# Mutating a nanobody against ribosomal protein bL21

An arginine on a loop of large ribosomal subunit protein bL21, from a Planctomycetota bacterium, offers a binder two kinds of chemistry: a hydrocarbon stem and a charged, hydrogen-bonding tip. The surrounding site mixes polar and greasy residues too.

Target sequence: MYAVIQDRNRQYKATAGERLTLDRAEHEVGATFEMPVLLVSDGATVKVGAPFVAGAKAVCKVVSHTRGDKITVGKFKRRKHMTNRRKGFRAELTVIEVVSINA

Starting nanobody: AVQLQASGGGFVQPGGSLRLSCAASGFTFRIVLMGWFRQAPGKEREFVSAILVELDETYYADSVKGRFTISRDNSKNTVYLQMNSLRAEDTATYYCAALAVELLGRSSSTVESYWGQGTQVTVSS

The predicted pose of the binder on its target:
Amino acid sequence: MYAVIQDRNRQYKATAGERLTLDRAEHEVGATFEMPVLLVSDGATVKVGAPFVAGAKAVCKVVSHTRGDKITVGKFKRRKHMTNRRKGFRAELTVIEVVSINA
Amino acid sequence: AVQLQASGGGFVQPGGSLRLSCAASGFTFRIVLMGWFRQAPGKEREFVSAILVELDETYYADSVKGRFTISRDNSKNTVYLQMNSLRAEDTATYYCAALAVELLGRSSSTVESYWGQGTQVTVSS
Repeated sequence: MYAVIQDRNRQYKATAGERLTLDRAEHEVGATFEMPVLLVSDGATVKVGAPFVAGAKAVCKVVSHTRGDKITVGKFKRRKHMTNRRKGFRAELTVIEVVSINA
Repeated sequence: AVQLQASGGGFVQPGGSLRLSCAASGFTFRIVLMGWFRQAPGKEREFVSAILVELDETYYADSVKGRFTISRDNSKNTVYLQMNSLRAEDTATYYCAALAVELLGRSSSTVESYWGQGTQVTVSS
């Protein structure tokens, strides 16, 4: 069984026990929370929400908060290379674990 | 608002093929999912097939697996349903549907559902 969950402006494929990396969430590490489900499949049947599947939720737990890799913009190098600018260009992320999918 | 235009229905003999199209249009929006549902007279509307845009994943009802193929043209916000090996029980009005996020204003997590007009598929000798 897996679900497609909606978090802010993104969709994620989720199965119980899987970890997902989301945009930084405000939940504390160790907190559990629910995410709405757009689609759920048990392999034989598929339910699609209108827009969300009624009675279906993904229960998630925050594992950690982290930052993404530093992003370098452009391929042209100037005489003087980029200095330390990573503070403004690293994504803030939250790793969660999918505890269960209640469908 | 998102508007969906479905086309491609018709009459076909058992074992034949049809290709349905559904084009999405409207003001600024992002499609999350597009798909097809069908409704035969006296029956409830049932899921046929869907495609998730960002994940590029496809889903099928068991009754159509191996016979129907959903695909998408990203440049045109259009999905297609290739229906092969058609059977009499495939006779129904086919509806295109979408889940989409309105992009007006600030970022929103609100997904809405949209439905097109039906297109008739009739499979008969």

Every structure and binding change here is a computer's prediction, and none has been measured. A script picks the mutations, and each round is compared with the current lead, the best design up to that point. Numbering runs sequentially along each chain. Residues belong to the nanobody unless marked as the target's, and CDR1 to CDR3 are its binding loops.

## Round 1: What does phenylalanine in place of Ser109 do?

Prediction: Computed binding goes up, and the variant becomes the current lead. In CDR3, serine touches only the target's loop arginine, Arg8. The ring also reaches target Gln6, Asp7 and Pro36, so it probably helps by covering more surface.

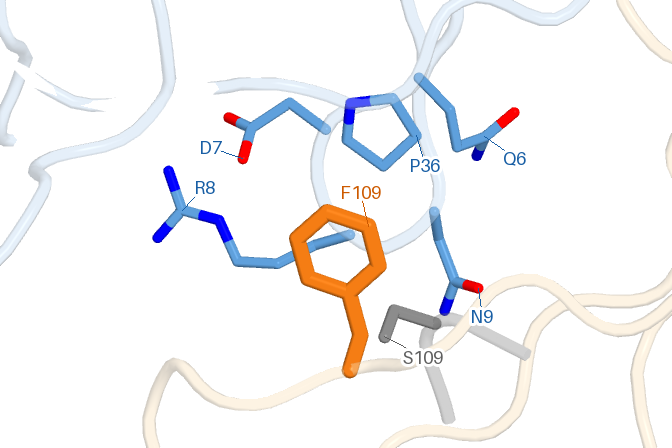
Phenylalanine (orange) in place of Ser109 (gray), with target Gln6, Asp7, Arg8 and Pro36 (blue). Here and below, any dashes link polar atoms that lie close in one sampled model; only those that persist from model to model count as bonds in the text.

## Round 2: What about alanine in place of Val32 and aspartate in place of Leu99?

Prediction: The pair underperforms badly in silico and is dropped. In the current lead, Val32 of CDR1 hydrogen-bonds through its backbone to target Gln11, while Leu99 of CDR3 rests against target Leu38 and Pro51. The variant cannot be placed reliably, leaving the cause unclear.

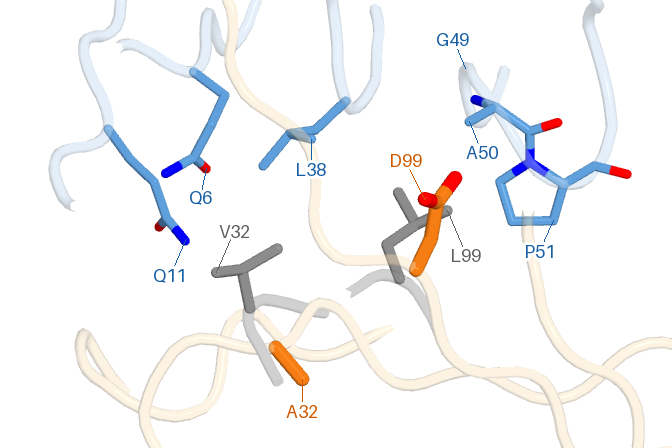
Alanine in place of Val32 and aspartate in place of Leu99, overlaid on the earlier pose near target Gln11, Leu38 and Pro51.

## Round 3: How does tyrosine in place of Phe109 fare?

Prediction: Computed binding holds steady, so phenylalanine stays. Tyrosine keeps the ring's contacts and adds a hydrogen bond to the backbone of target Gln6, which may only repay the cost of taking its hydroxyl out of water.

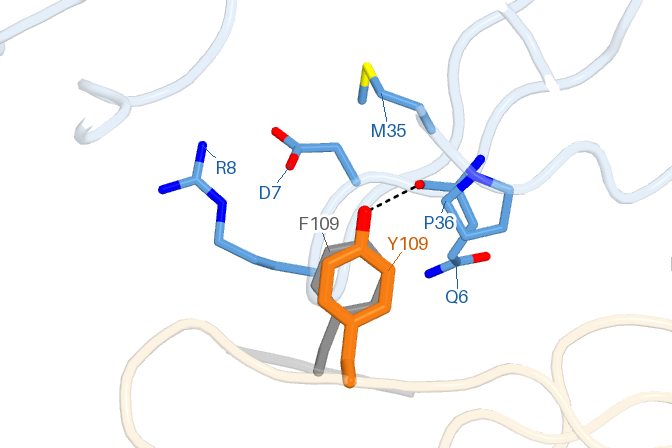
Tyrosine in place of Phe109, beside target Gln6, Asp7 and Arg8.

## Round 4: What follows from phenylalanine in place of Leu52, histidine in place of Tyr59 and arginine in place of Ser107?

Prediction: The modelled interface deteriorates, and none is kept. In CDR2, Phe52 adds contact with target Leu38, while His59 loses target Val46. In CDR3, Arg107 turns a hydrogen bond with target Glu26 into a salt bridge. Val32 also loses its backbone bond to target Gln11, so the gains may come at the expense of fit along that strand.

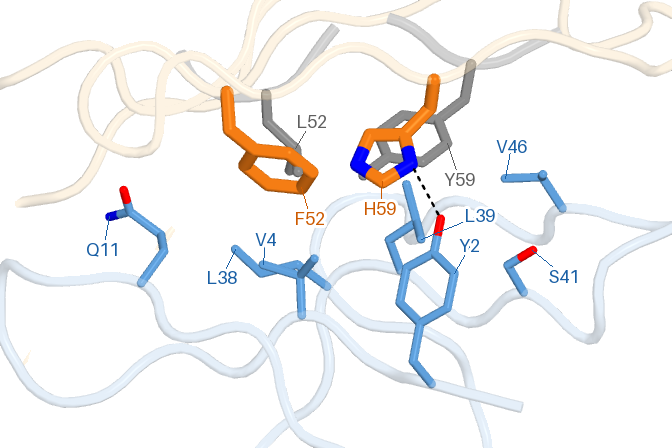
Phenylalanine in place of Leu52 and histidine in place of Tyr59, near target Tyr2, Val4, Leu39 and Val46.

## Round 5: What about arginine in place of Phe109 and tryptophan in place of Val111?

Prediction: This variant comes out far behind in the prediction and is discarded. Both original CDR3 residues lie against target Gln6 and Pro36. Added charge near target Arg8 or added bulk could be responsible, but there is no dependable pose to check.

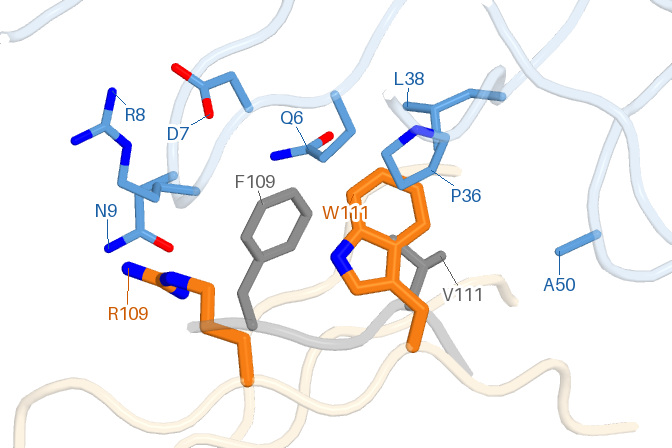
Arginine in place of Phe109 and tryptophan in place of Val111, overlaid on the earlier pose near target Gln6, Arg8 and Pro36.

## Round 6: How do threonine in place of Val53 and asparagine in place of Ser107 fare?

Prediction: Together they outperform the current lead in silico, and both carry forward. Asn107 keeps serine's hydrogen bond to target Glu26 and adds one to target Arg8, as suits an amide that can both donate and accept. In CDR2, Thr53 grazes target Gln11, where valine has no stable contact. Asparagine looks the likelier contributor, but neither is tested alone.

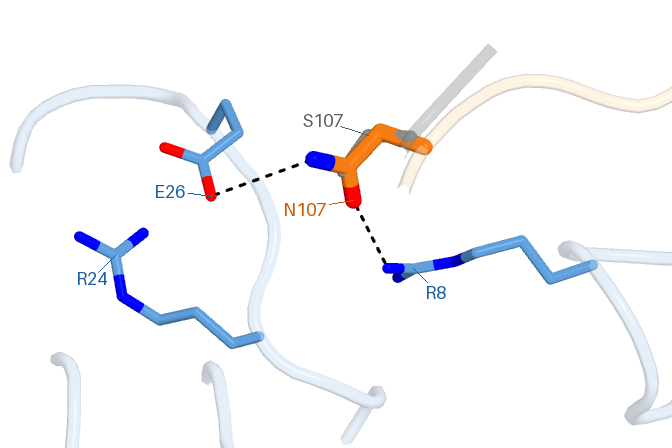
Asparagine in place of Ser107, with target Arg8, Arg24 and Glu26.

## Round 7: What happens with tryptophan in place of Asn107 and tyrosine in place of Val111?

Prediction: The result is expected to be a weaker binder and is set aside. Trp107 lies along target Arg24 to Glu26 without asparagine's hydrogen bonds. Tyr111 leaves target Gln6, Pro51 and Phe52 for target Pro36, Val53 and Lys57. Glu54 loses its backbone bonds with target Gln11, suggesting that the larger rings shift the nanobody.

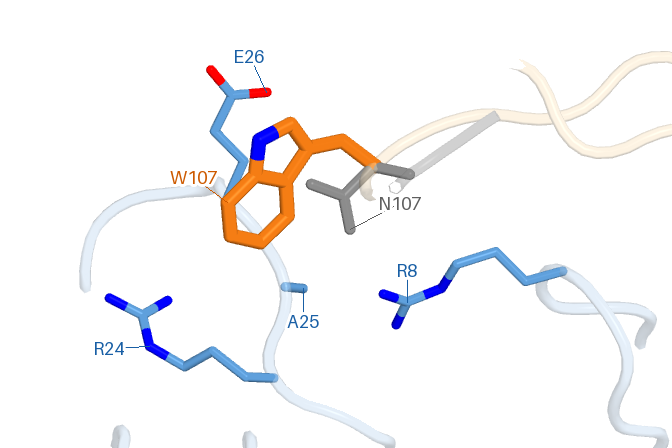
Tryptophan in place of Asn107, beside target Arg24, Ala25 and Glu26.

## Round 8: What does asparagine in place of Leu99 do?

Prediction: It finishes about level in silico and is not adopted here. Asparagine still touches target Pro51 and adds hydrogen bonds to the backbone of target Gly49 and Pro51. Elsewhere, Arg106 loses its salt bridge to target Glu26, perhaps offsetting the gain.

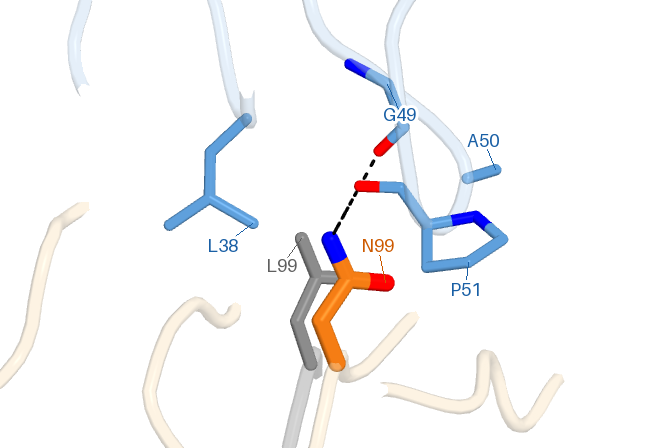
Asparagine in place of Leu99, near target Gly49, Ala50 and Pro51.

## Round 9: What about tyrosine in place of Val32, histidine in place of Leu52 and serine in place of Phe109?

Prediction: Computed binding goes down sharply, and the current lead stands. The original residues together cover target Val4, Gln6 to Arg8, and Gln11. No trustworthy arrangement emerges for the variant. Undoing round 1 probably contributes, though the mutations cannot be separated.

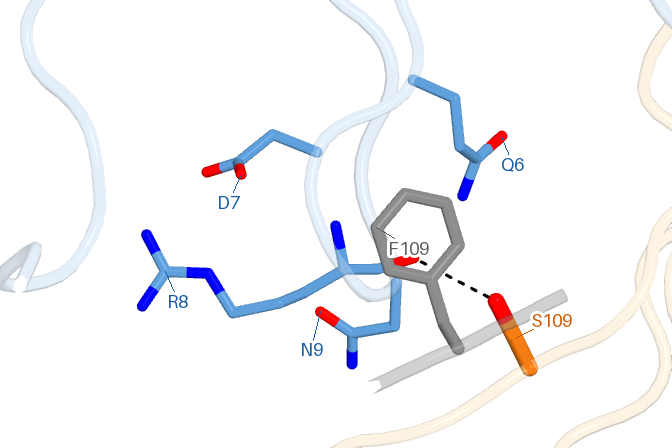
Serine in place of Phe109, with target Gln6, Asp7 and Arg8.

## Round 10: How does isoleucine in place of Leu52 fare?

Prediction: It underperforms in silico, so leucine stays. Both isomers touch target Val4 and Gln11, but with isoleucine the backbones of Val32 and Glu54 lose hydrogen bonds to target Gln11. Phenylalanine in round 4 accompanies a similar loss, suggesting that leucine's shape lets its neighbours settle against the strand.

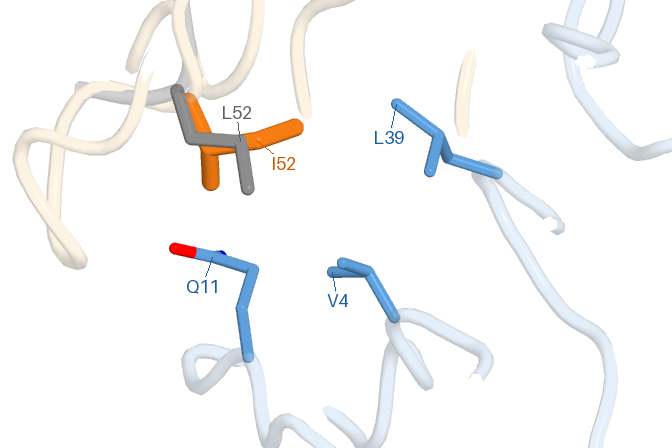
Isoleucine in place of Leu52, beside target Val4, Gln11 and Leu39.

## Round 11: What follows from isoleucine in place of Phe109 and methionine in place of Ser113?

Prediction: A much weaker binder is expected, and both are dropped. The mutations remove the ring lying on target Gln6 to Arg8 and enlarge a small CDR3 residue touching target Ala50. The variant's placement is too uncertain to show which matters.

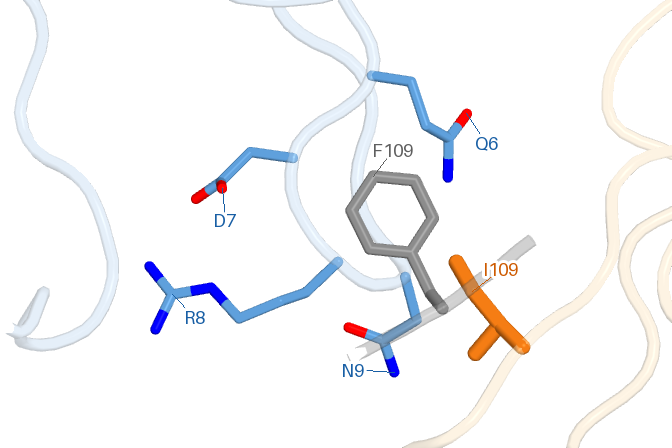
Isoleucine in place of Phe109, near target Gln6, Asp7 and Arg8.

## Round 12: What does asparagine in place of Glu102 do?

Prediction: Computed binding hardly moves, and glutamate remains. Neither residue at this CDR3 position makes lasting contact with the target. The salt bridge from Arg106 to target Glu26 disappears at no evident cost, which weakens it as an explanation for round 8.

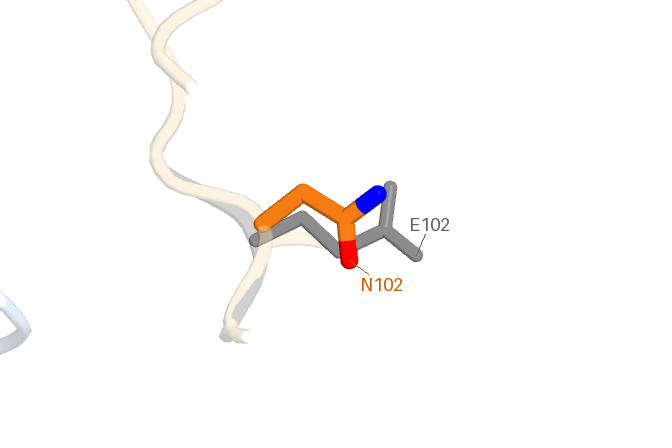
Asparagine in place of Glu102, with no target residue close enough to draw.

## Round 13: What happens with serine in place of Phe29, asparagine in place of Leu99 and alanine in place of Ser113?

Prediction: The modelled interface improves, and all three join the current lead. Asn99 again bonds to the backbone of target Gly49 and Pro51. Ala113 keeps serine's contact with target Ala50 and adds target Pro51, a good match for a methyl group. Position 29 in CDR1 has no stable target contact either way. Since Asn99 alone is neutral, the gain appears to need at least one companion.

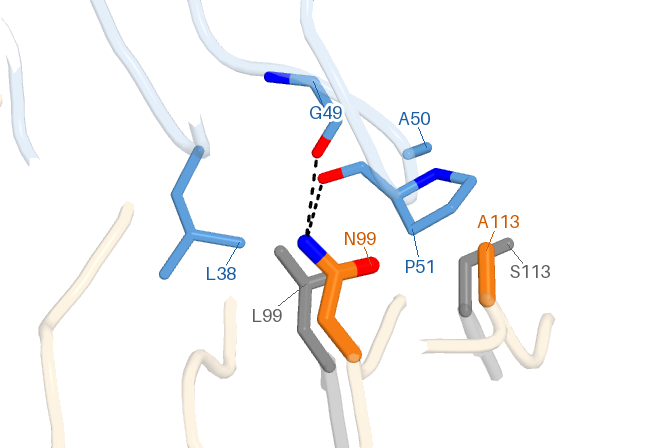
Asparagine in place of Leu99 and alanine in place of Ser113, beside target Gly49, Ala50 and Pro51.

## Round 14: What about glutamate in place of Asn99, asparagine in place of Phe109 and serine in place of Ala113?

Prediction: The variant roughly ties in silico and is not kept. Glu99 loses asparagine's bonds to the target backbone, and Asn109 gives up target Gln6 and Asp7. New hydrogen bonds may compensate: Asn109 reaches the backbone of target Arg8, and Ser113 that of target Ala50.

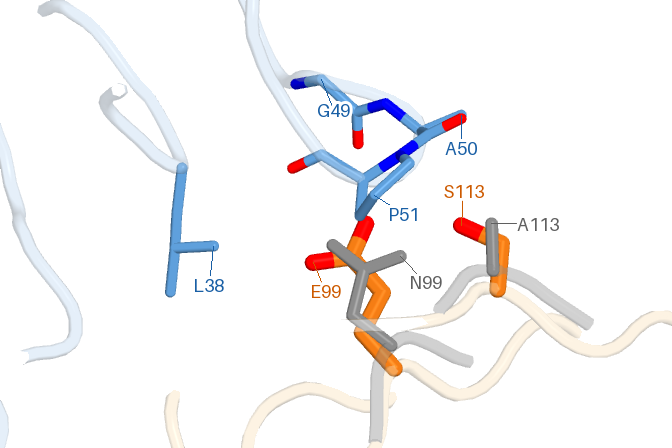
Glutamate in place of Asn99 and serine in place of Ala113, near target Gly49, Ala50 and Pro51.

## Round 15: How does leucine in place of Ala113 fare?

Prediction: Leucine comes out behind in the prediction, so alanine stays. Both touch target Ala50 and Pro51, but Asn99 now loses its bond to target Gly49, and framework Trp115 leaves target Ala50. The larger side chain probably crowds its neighbours away.

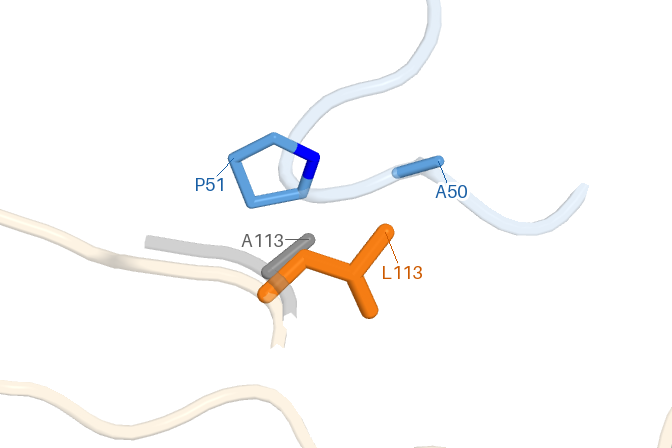
Leucine in place of Ala113, with target Ala50 and Pro51.

## Round 16: What follows from valine in place of Thr53, glutamate in place of Phe109 and serine in place of Ala113?

Prediction: Computed binding goes down steeply, and the set is discarded. Positions 53 and 113 keep their contacts. Glu109 bonds to the backbone of target Arg8, but loses the ring's wider coverage and brings negative charge close to target Asp7. Repulsion is a plausible cause, though not isolated.

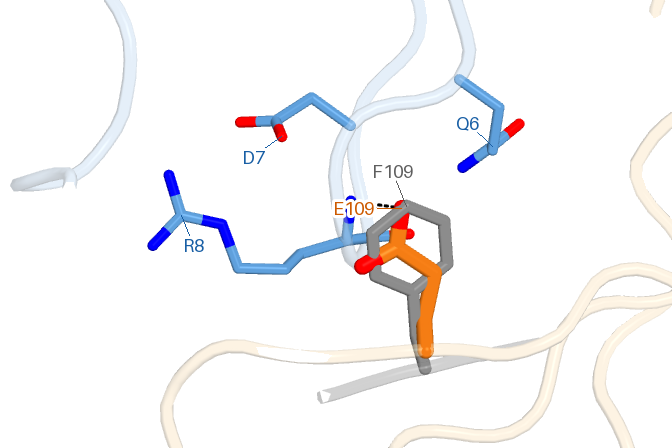
Glutamate in place of Phe109, beside target Gln6, Asp7 and Arg8.

## Round 17: What happens with tyrosine in place of Asn107, glycine in place of Phe109 and isoleucine in place of Val111?

Prediction: Expected binding is about unchanged, and the current lead stays. Tyr107 trades hydrogen bonds for contact along target Arg24 to Glu26, Gly109 loses the ring's contacts, and Ile111 keeps valine's. Arg106 gains a backbone bond to target Arg8 and a salt bridge to target Glu92, so a more flexible loop may make up the losses.

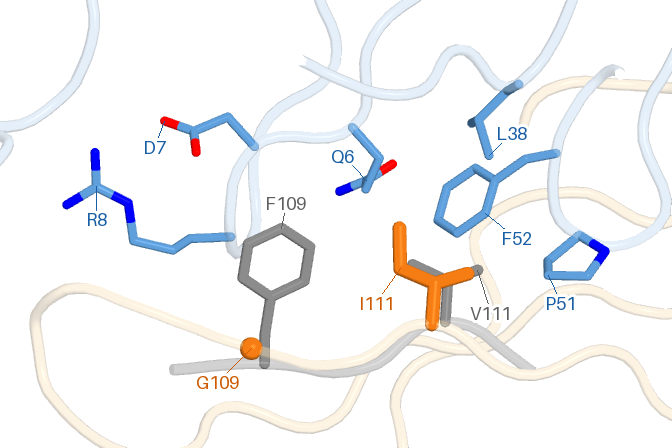
Glycine in place of Phe109 and isoleucine in place of Val111, near target Gln6, Arg8, Pro51 and Phe52.

## Round 18: How do glutamine in place of Glu54 and tryptophan in place of Glu57 fare?

Prediction: The pair draws about level in silico and is not adopted. CDR2 loses its salt bridges to target Arg10 and Lys13. However, Gln54 bonds to the backbone of target Asn9 and Gln11, and Trp57 still leans on target Lys13, suggesting that these charge pairs are replaceable.

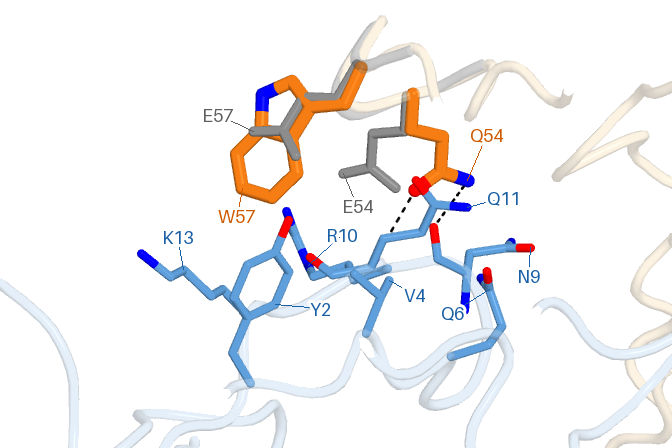
Glutamine in place of Glu54 and tryptophan in place of Glu57, with target Asn9, Arg10, Gln11 and Lys13.

## Which mutations make up the final design?

The best design comes from round 13 and is expected to be a much stronger binder than the start. Its new residues are Ser29, Thr53, Asn99, Asn107, Phe109 and Ala113, and its interface is modelled with confidence.

Final sequence: AVQLQASGGGFVQPGGSLRLSCAASGFTSRIVLMGWFRQAPGKEREFVSAILTELDETYYADSVKGRFTISRDNSKNTVYLQMNSLRAEDTATYYCAANAVELLGRNSFTVEAYWGQGTQVTVSS

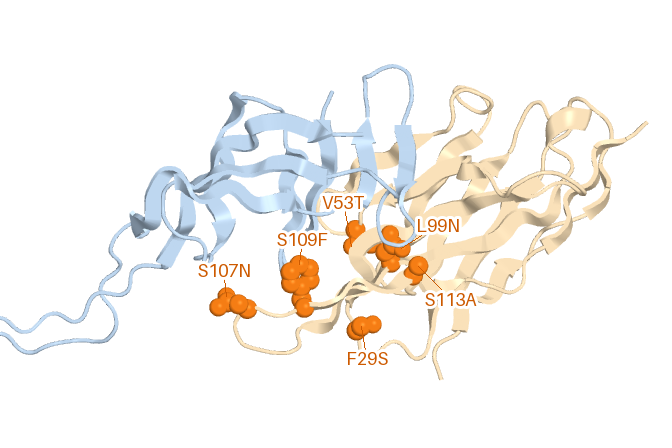
The final complex, with the target pale blue, the nanobody pale orange and the mutated side chains as orange spheres.

## What does this target want from a binder?

Along the target's strands, the predictions favor backbone hydrogen bonds from Val32, Glu54 and Leu55 to target Gln11, with leucine at position 52. Leu33, Phe47 and Tyr59 cover the greasy patch of target Leu39, Val46 and Val48.

Around target Arg8, they favor phenylalanine or tyrosine at 109 and an amide at 107 that also reaches target Glu26. The ring is not indispensable, since asparagine and glycine each hold level alongside other mutations. At target Gly49 to Phe52, the favored combination is asparagine at 99, a compact aliphatic residue at 111 and alanine at 113.

The predictions argue against isoleucine at 52 and bulk at 113. Less certainly, because the evidence comes from combined mutations, they also discourage charge at 109 and large rings at 111.